# Substitutions in a minibinder against bacterial guanylate kinase

Target, bacterial guanylate kinase: MSKLVLIVGPSGSGKGTVIEELKKRHPEFVYPVSCTTRAPREGEIPGTTYSYISEEDFKKGIESGEFLEWAEVHKQSYYGTLKKPILEALESGKTVVREVDIQGFKSIKNIFLKEQLLSIFLISSLDELKARILHRGPMSDEELARRMQSATNEMNESVLCDFKVKSPQGKIKEITDEVEKIILS

Starting minibinder: PPLTDADLEFDAENDEVAEARLRDLKRRLAGLDPGDRAPPANGQRILRRFLLIVALARHARAQR

Folding the sequences together gives this model.
């Protein structure tokens, strides 16, 4: 039976890296592209990295129920997961793999029956998450504290997911082996 | 008995009805010889359509 596989975890937990490794192993799975209202950055490819749409079109999509979940980030940009591509892939019998944070997971969990949904939480130590966050660039002590509190809250909610997989730095092959085994079981 | 389009006629906004129907559909699909045989292609199509109908109803409810 086709499933919507959600890779759940805080920023810095390795969700994207696991998904990129899964794409190499399983190009037959469907990996939906998020919509965003922010401008493309250098090196990003429209339709591959994100689907870039206007704020006006995004808001119309909210009103017409086009998104399974969405959020406004930093009061600057919207990000969202389109409903139709996911439902069409599932109806055609395909496995769909998507990364989400805990809020996106909670929204999606309320929509799908458990038989159609498979959730896998990537668990990292707080020290590892802090190191990954700081590696991306400088930030104030207040912003770091806010991000670490959000990460702690998300880790505490990992109990809501079907499976937990440890995600230590430098072990992407082993992590993906475990994730793959769960998806294929 | 084989799954048909008639199985898609149910109250999709009622979670207890939807869950009971899912259990019934899964039981009927599993009624094939349980060895290594795949369920019939039509039965899998009906089950996938059932799950789509339920997801659409639950999403619409969440939007209200």
């Amino acid at each position: 039976m086709s499933k919507l596989v959600l890779i759940v975890g805080p920023s810095g937990s390795g969700k994207g890296t696991v998904i990129e490794e899964l794409k190499k192993r399983h190009p037959e799975f469907v990996y939906p592209v998020s919509c965003t209202t922010r401008a493309p950055r250098e090196g990003e490819i429209p339709g591959t990295t994100y689907s870039y749409i206007s704020e006006e079109d995004f808001k119309k999509g909210i009103e017409s129920g086009e998104f399974l979940e969405w959020a406004e980030v930093h009061k600057q940009s919207y990000y969202g997961t389109l409903k139709k591509p996911i439902l069409e892939a599932l109806e055609s019998g395909k496995t769909v793999v998507r990364e989400v944070d805990i809020q996106g997971f909670k929204s999606i969990k309320n929509i799908f029956l458990k038989e159609q949904l498979l959730s896998i939480f990537l668990i990292s130590s707080l020290d590892e998450l802090k190191a990954r966050i700081l590696h991306r660039g400088p930030m104030s002590d207040e912003e770091l504290a806010r991000r670490m509190q959000s990460a702690t809250n998300e880790m505490n909610e990992s109990v809501l997911c079907d499976f937990k997989v440890k995600s230590p730095q430098g072990k992407i092959k082993e992590i993906t082996d475990e994730v793959e085994k769960i998806i294929l079981s | 008995p084989p799954l048909t389009d008639a199985d898609l006629e149910f109250d999709a906004e009622n979670d207890e009805v939807a869950e009971a129907r899912l259990r019934d559909l899964k039981r009927r699909l599993a009624g094939l010889d349980p060895g290594d045989r795949a369920p019939p292609a039509n039965g899998q199509r009906i089950l996938r359509r059932f799950l789509l109908i339920v997801a659409l109803a639950r999403h619409a409810r969440a939007q209200r």

Every structure and every effect on binding described here comes from computation, and none from experiment.

## Trial 1: A to V at position 18, L to E at position 56

With these substitutions, the design is expected to be a stronger binder than the start. Binder A18 has no steady contact, whereas V18 just reaches target L113. Binder L56 lies against target K83 and L87, and E56 keeps only L87. Elsewhere, binder R48 loses its contact with target S92. Glutamate may suit the neighborhood of a lysine, but no salt bridge appears, and the contacts do not clearly explain the gain. This variant becomes the template, the best design so far and the basis for further substitutions.

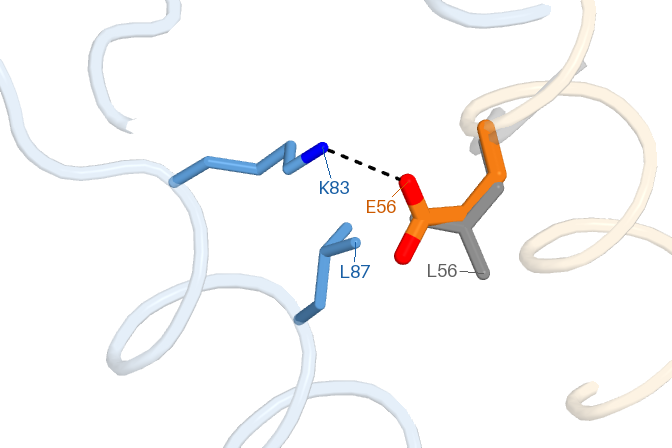
L to E at position 56 beside target K83 and L87, with the old side chain gray, the new one orange and target residues blue. These views use one predicted model apiece and draw its polar contacts as dashes; the text goes by what most predictions agree on, which may be fewer bonds.

## Trial 2: A to Y at position 55, R to K at position 58

This variant is expected to be a much weaker binder, so the template stays. In the template, binder A55 sits against target F112, and binder R58 against target I111. The variant cannot be placed reliably, leaving its contacts unknown. Tyrosine may be too large for the space alanine fills, while lysine keeps the charge of arginine but lacks its broad, flat end.

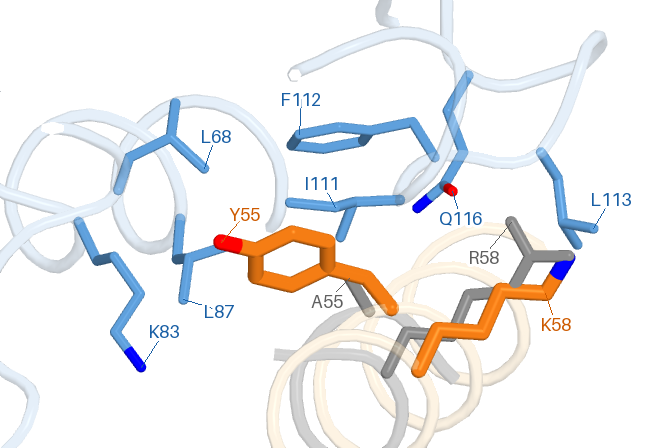
A to Y at position 55 and R to K at position 58, among target residues including I111, F112 and L113.

## Trial 3: F to M at position 50, L to V at position 52

A far weaker binder is expected from this pair, which is set aside. Binder L52 rests on target L87, L90 and E91, while binder F50 makes no lasting contact. No dependable complex emerges for the variant. Valine shortens a contacting side chain, but losing the F50 ring could instead disturb the binder's own packing, and this trial cannot separate the effects.

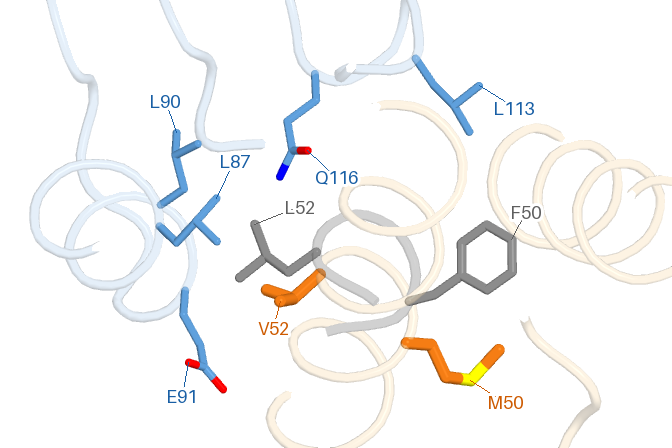
L to V at position 52 and F to M at position 50, overlaid on the template's pose near target L87, L90, E91, L113 and Q116.

## Trial 4: L to N at position 22, F to V at position 50

The result is expected to be a much weaker binder and is not kept. Binder L22 lies along target E115 in the template, but the variant's placement is uncertain. Asparagine is polar, valine is branched close to the backbone, and each favors a helix less than the residue it replaces. The cost may therefore lie partly in the binder's fold.

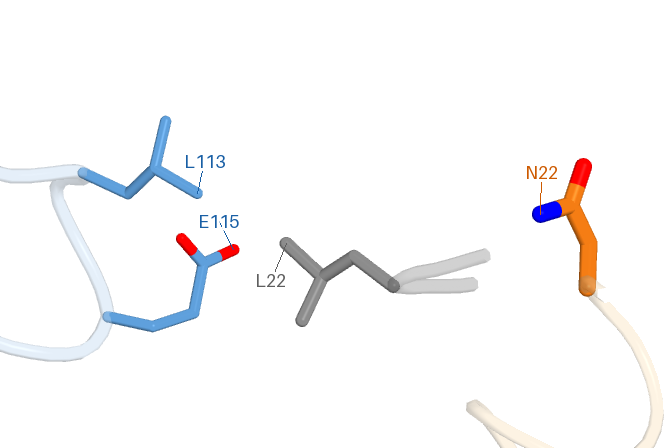
L to N at position 22, overlaid on the template's pose beside target L113 and E115.

## Trial 5: A to L at position 55, R to S at position 58

The template stands, as this variant is expected to be a far weaker binder. It has no trustworthy bound structure. Leucine may crowd the spot where binder A55 meets target F112, and serine is probably too short to replace binder R58 against target I111. These positions also change together in trial 2, so neither can be blamed alone.

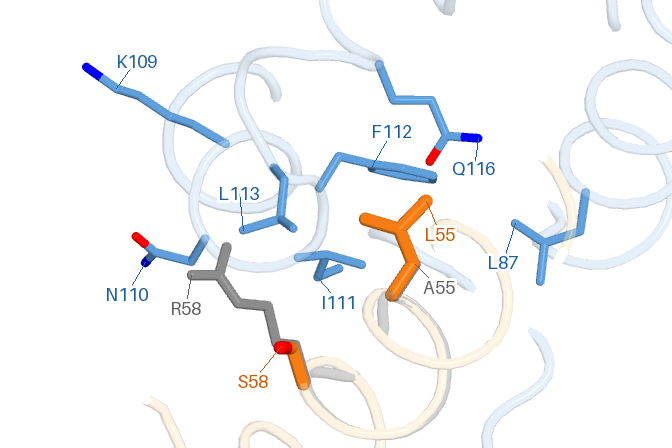
A to L at position 55 and R to S at position 58, superimposed on the template near target N110, I111, F112 and L113.

## Trial 6: V to Y at position 18, L to W at position 47

With these aromatic side chains, the design is expected to be a much weaker binder, and both are dropped. In the template, binder V18 grazes target L113 and binder L47 contacts target M1. The variant settles into no clear position on the target. Added bulk at either site may obstruct the approach or strain the binder's helices.

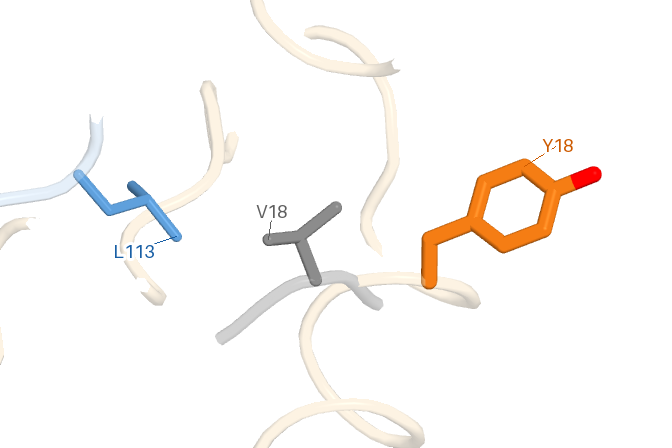
V to Y at position 18, overlaid on the template's pose next to target L113.

## Trial 7: L to M at position 51, L to V at position 52

This variant is expected to be a stronger binder and becomes the template. Binder L51 contacts target M1, L113 and Q116, of which M51 keeps M1 and Q116. Binder V52 retains target L87 and E91 but loses the contact that L52 makes with target L90.

The reduced contact does not explain the gain, though flexible methionine and compact valine may fit with less strain. Because V52 is acceptable here, F to M at position 50 becomes the likelier cause of the loss in trial 3, unless V52 depends on M51.

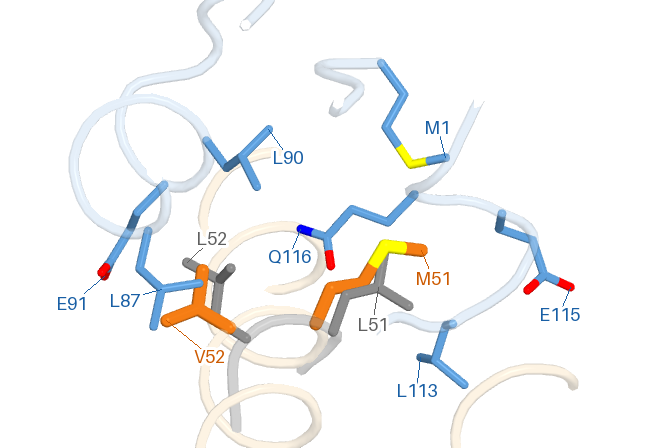
L to M at position 51 and L to V at position 52, with target M1, L87, L90, E91, L113, E115 and Q116.

## Trial 8: M to H at position 51, R to S at position 58

Against the new template, this design is expected to be a far weaker binder, and it is discarded. Its contacts cannot be read with confidence. Histidine puts a polar ring where the pliable chain of binder M51 meets target M1 and Q116. Serine, as in trial 5, probably gives up the contact between binder R58 and target I111.

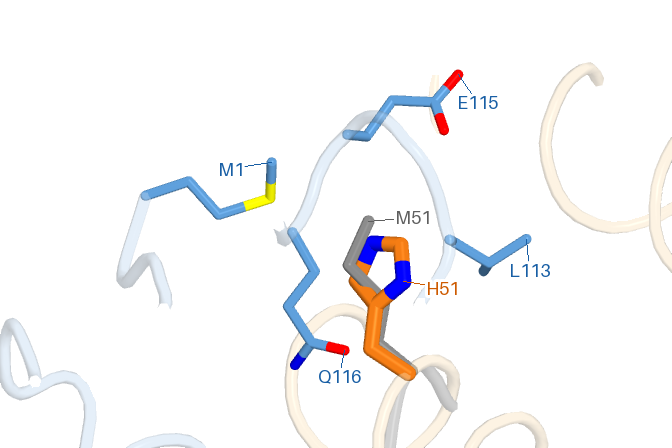
M to H at position 51, superimposed on the template near target M1, L113, E115 and Q116.

## Trial 9: M to F at position 51, H to L at position 59

The variant is expected to be about as strong a binder as the template, which is retained. Binder F51 keeps target M1 and Q116 and adds L113 and E115. Binder H59 nestles among target G65, L68, K83 and I111, with hydrogen bonds to K83 and the F67 backbone. L59 cannot form those bonds and touches only L68, K83 and I111.

Elsewhere, binder Q63 picks up a hydrogen bond to the target F67 backbone, and binder V18 and R58 settle against target L113. The salt bridge from binder K26 to target E115 disappears. Gains and losses plausibly cancel.

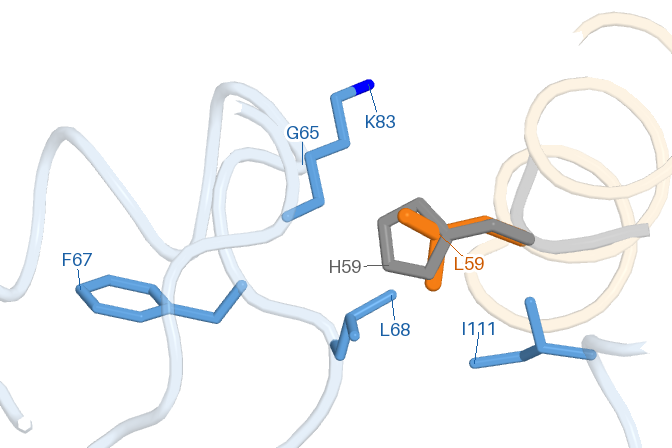
H to L at position 59, with target G65, F67, L68, K83 and I111.

## Trial 10: E to H at position 19, F to S at position 50

A much weaker binder is expected, and neither substitution is carried forward. Binder E19 and F50 only brush target L113 in the template, and the variant has no reliable placement. Such light contacts hardly account for so large a loss. As in trials 3 and 4, removing phenylalanine may undermine the binder's own structure.

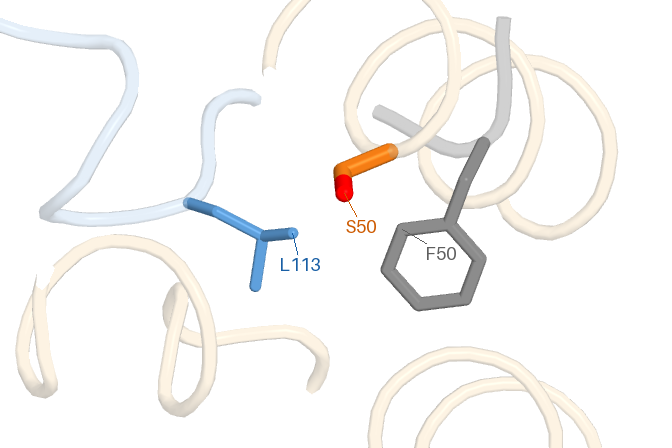
F to S at position 50, overlaid on the template's pose beside target L113.

## Trial 11: E to Q at position 56, H to R at position 59

This design is expected to be a far weaker binder, leaving the template unchanged. Binder E56 contacts target L87, and binder H59 hydrogen-bonds to target K83 and the F67 backbone. The variant's binding geometry is unresolved. Both substitutions make the binder more positive near target K83, which may cause repulsion, and arginine may be too long for the histidine site.

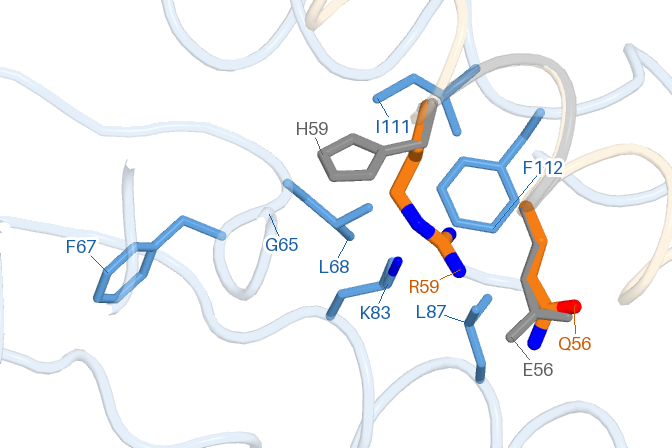
H to R at position 59 and E to Q at position 56, superimposed on the template near target F67, L68, K83, L87 and I111.

## Trial 12: R to Y at position 48, H to W at position 59

The pair is not kept, since the variant is expected to be a much weaker binder. Binder R48 lies across target E91, S92 and G93 and donates a hydrogen bond to the E91 backbone. Tyrosine may be unable to reproduce this, and tryptophan may overfill the site of binder H59. There is no convincing complex in which to check either idea.

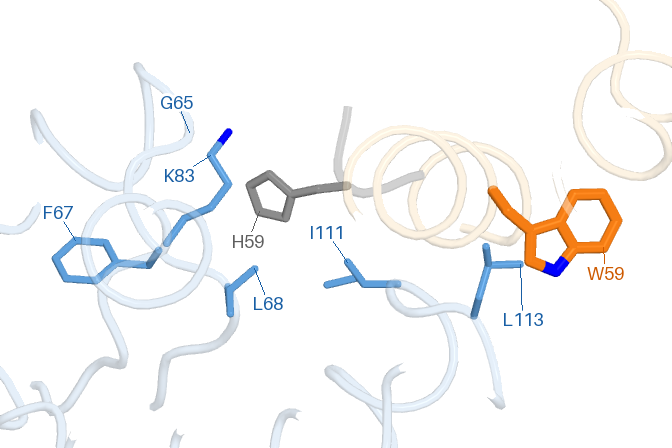
H to W at position 59, overlaid on the template's pose among target G65, F67, L68, K83, I111 and L113.

## Trial 13: P to V at position 40, Q to E at position 44

A stronger binder is expected, and this variant becomes the template. Neither position has a steady target contact before or after, although binder M51 now lies against target L113. The effect is probably indirect. Replacing proline frees the backbone early in the second helix, and glutamate near a helix's amino end can stabilize it. Either substitution could be responsible.

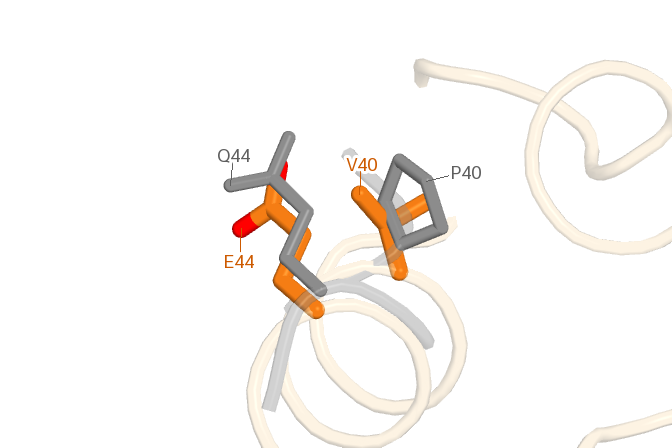
Q to E at position 44 and P to V at position 40, with no target residue close enough to draw.

## Trial 14: F to V at position 50, R to W at position 58

Relative to the updated template, this variant is expected to be a far weaker binder and is set aside. Binder F50 skims target L113 and binder R58 leans on target I111, but their replacements cannot be located reliably. Both positions figure in earlier losses, so poorer internal packing and a poor fit at I111 are each plausible.

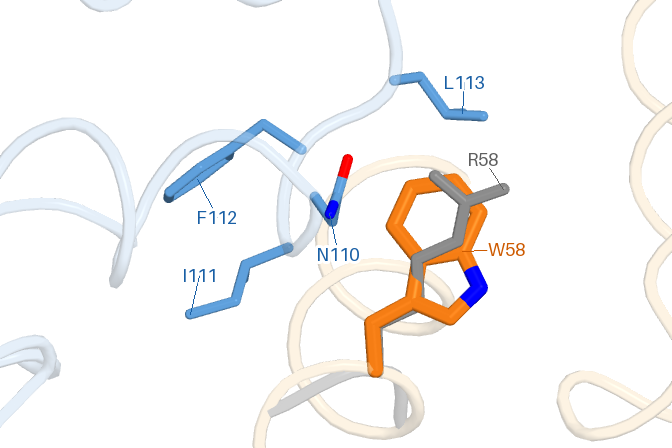
R to W at position 58, superimposed on the template near target N110, I111, F112 and L113.

## Trial 15: R to W at position 58, H to E at position 59

These neighboring substitutions are expected to give a much weaker binder, so the template holds. Binder R58 and H59 both contact target I111, and H59 also bonds to the target F67 backbone. The variant yields no credible bound arrangement. Glutamate might pair with target K83, but any such benefit appears too small to offset the other changes.

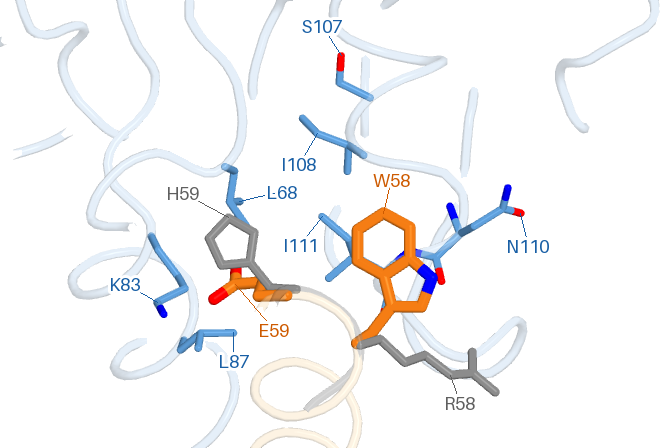
H to E at position 59 and R to W at position 58, overlaid on the template's pose near target L68, K83, N110 and I111.

## Trial 16: M to E at position 51, R to F at position 58

The design is expected to be a far weaker binder and is dropped. Binder M51 now rests against target L113, E115 and Q116, so glutamate would bring negative charge beside a leucine and another glutamate. Phenylalanine might seem suited to target I111, but it lacks the reach and flexibility of binder R58. With the variant's placement uncertain, both explanations remain inferences.

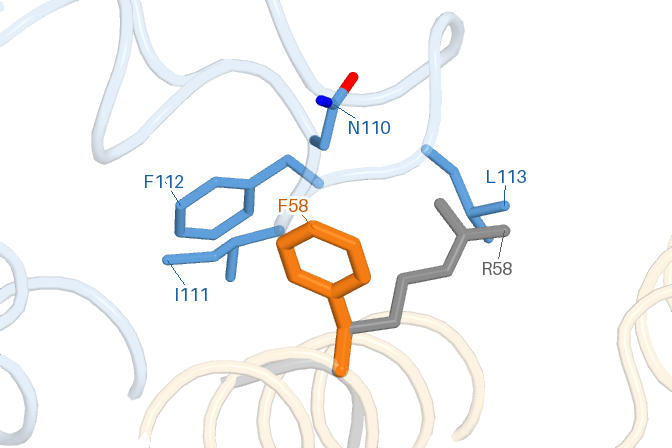
R to F at position 58, superimposed on the template beside target N110, I111, F112 and L113.

## Trial 17: E to R at position 19, H to R at position 59

With arginine at both sites, a much weaker binder is expected, and the template stays. No clear binding mode is found. Binder E19 makes only glancing contact with target L113, though reversing its charge could unsettle the arginine-rich binder. As in trial 11, binder R59 may fit poorly between target L68 and the positive K83.

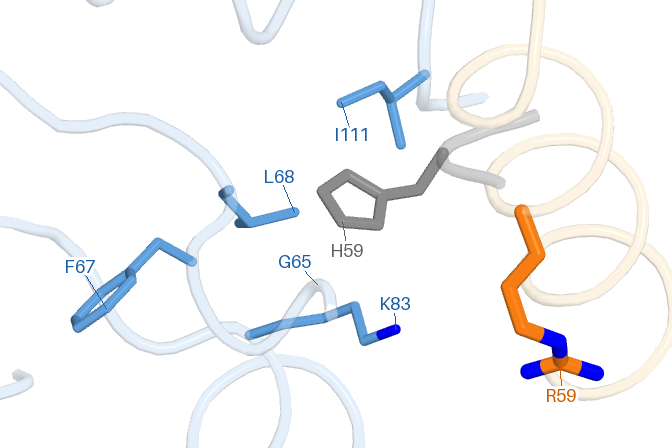
H to R at position 59, overlaid on the template's pose among target G65, F67, L68, K83 and I111.

## Trial 18: E to A at position 19, R to N at position 58

This variant is expected to be a far weaker binder and is not adopted. Its new contacts are unknown for lack of a reliable complex. Short, polar asparagine may not cover target I111 as binder R58 does. Binder E19 scarcely reaches target L113, but the loss of its charge could also contribute.

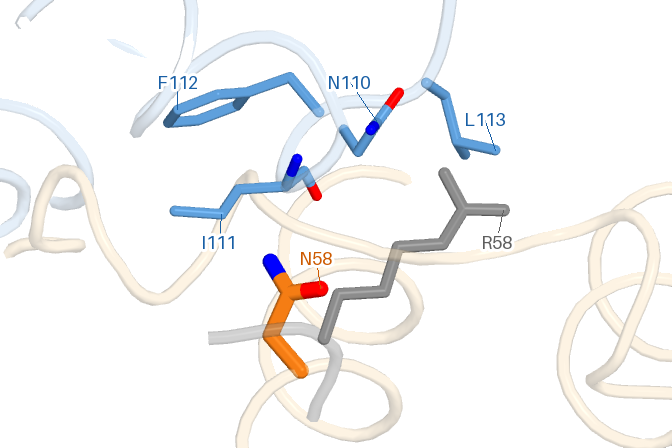
R to N at position 58, superimposed on the template near target N110, I111, F112 and L113.

## The resulting design and the target's preferences

The best design comes from trial 13 and is expected to be a much stronger binder than the start, with a confidently modelled interface. It carries V18 and E56 from trial 1, M51 and V52 from trial 7, and V40 and E44 from trial 13.

Final minibinder: PPLTDADLEFDAENDEVVEARLRDLKRRLAGLDPGDRAPVANGERILRRFMVIVAEARHARAQR

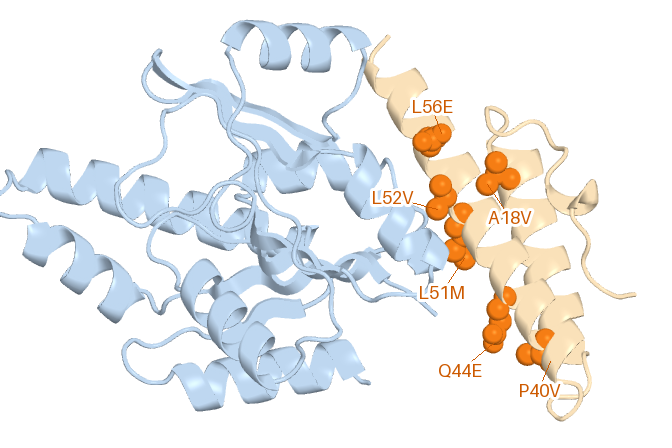
The whole final complex, with the target pale blue, the binder pale orange and side chains that differ from the start as orange spheres.

The predictions favor an interface carried mainly by the binder's second helix, with nonpolar side chains at its center. Binder M51 meets target L113, E115 and Q116, and binder V52 meets target L87 and E91. Binder V54 covers target L113, and the small A55 fits against target F112.

Polar side chains surround this center. Binder R48 and R49 engage target E91 through a backbone hydrogen bond and a salt bridge, respectively. Binder E56 lies on target L87, the long R58 on target I111, and binder H59 bonds to the target F67 backbone. Leucine is tolerated at position 59 alongside phenylalanine at position 51. From the first helix, binder L22 contacts target L113 and binder K26 pairs with target E115.

The predictions also favor keeping binder F50, despite its minimal contact, and V40 with E44 away from the interface. They disfavor replacing R58, enlarging A55, putting histidine or glutamate at position 51, and putting arginine, glutamate or tryptophan at position 59. Since every substitution is tested with a partner, these preferences are inferred from pairs and are firmest where the pattern recurs, as at binder F50 and R58.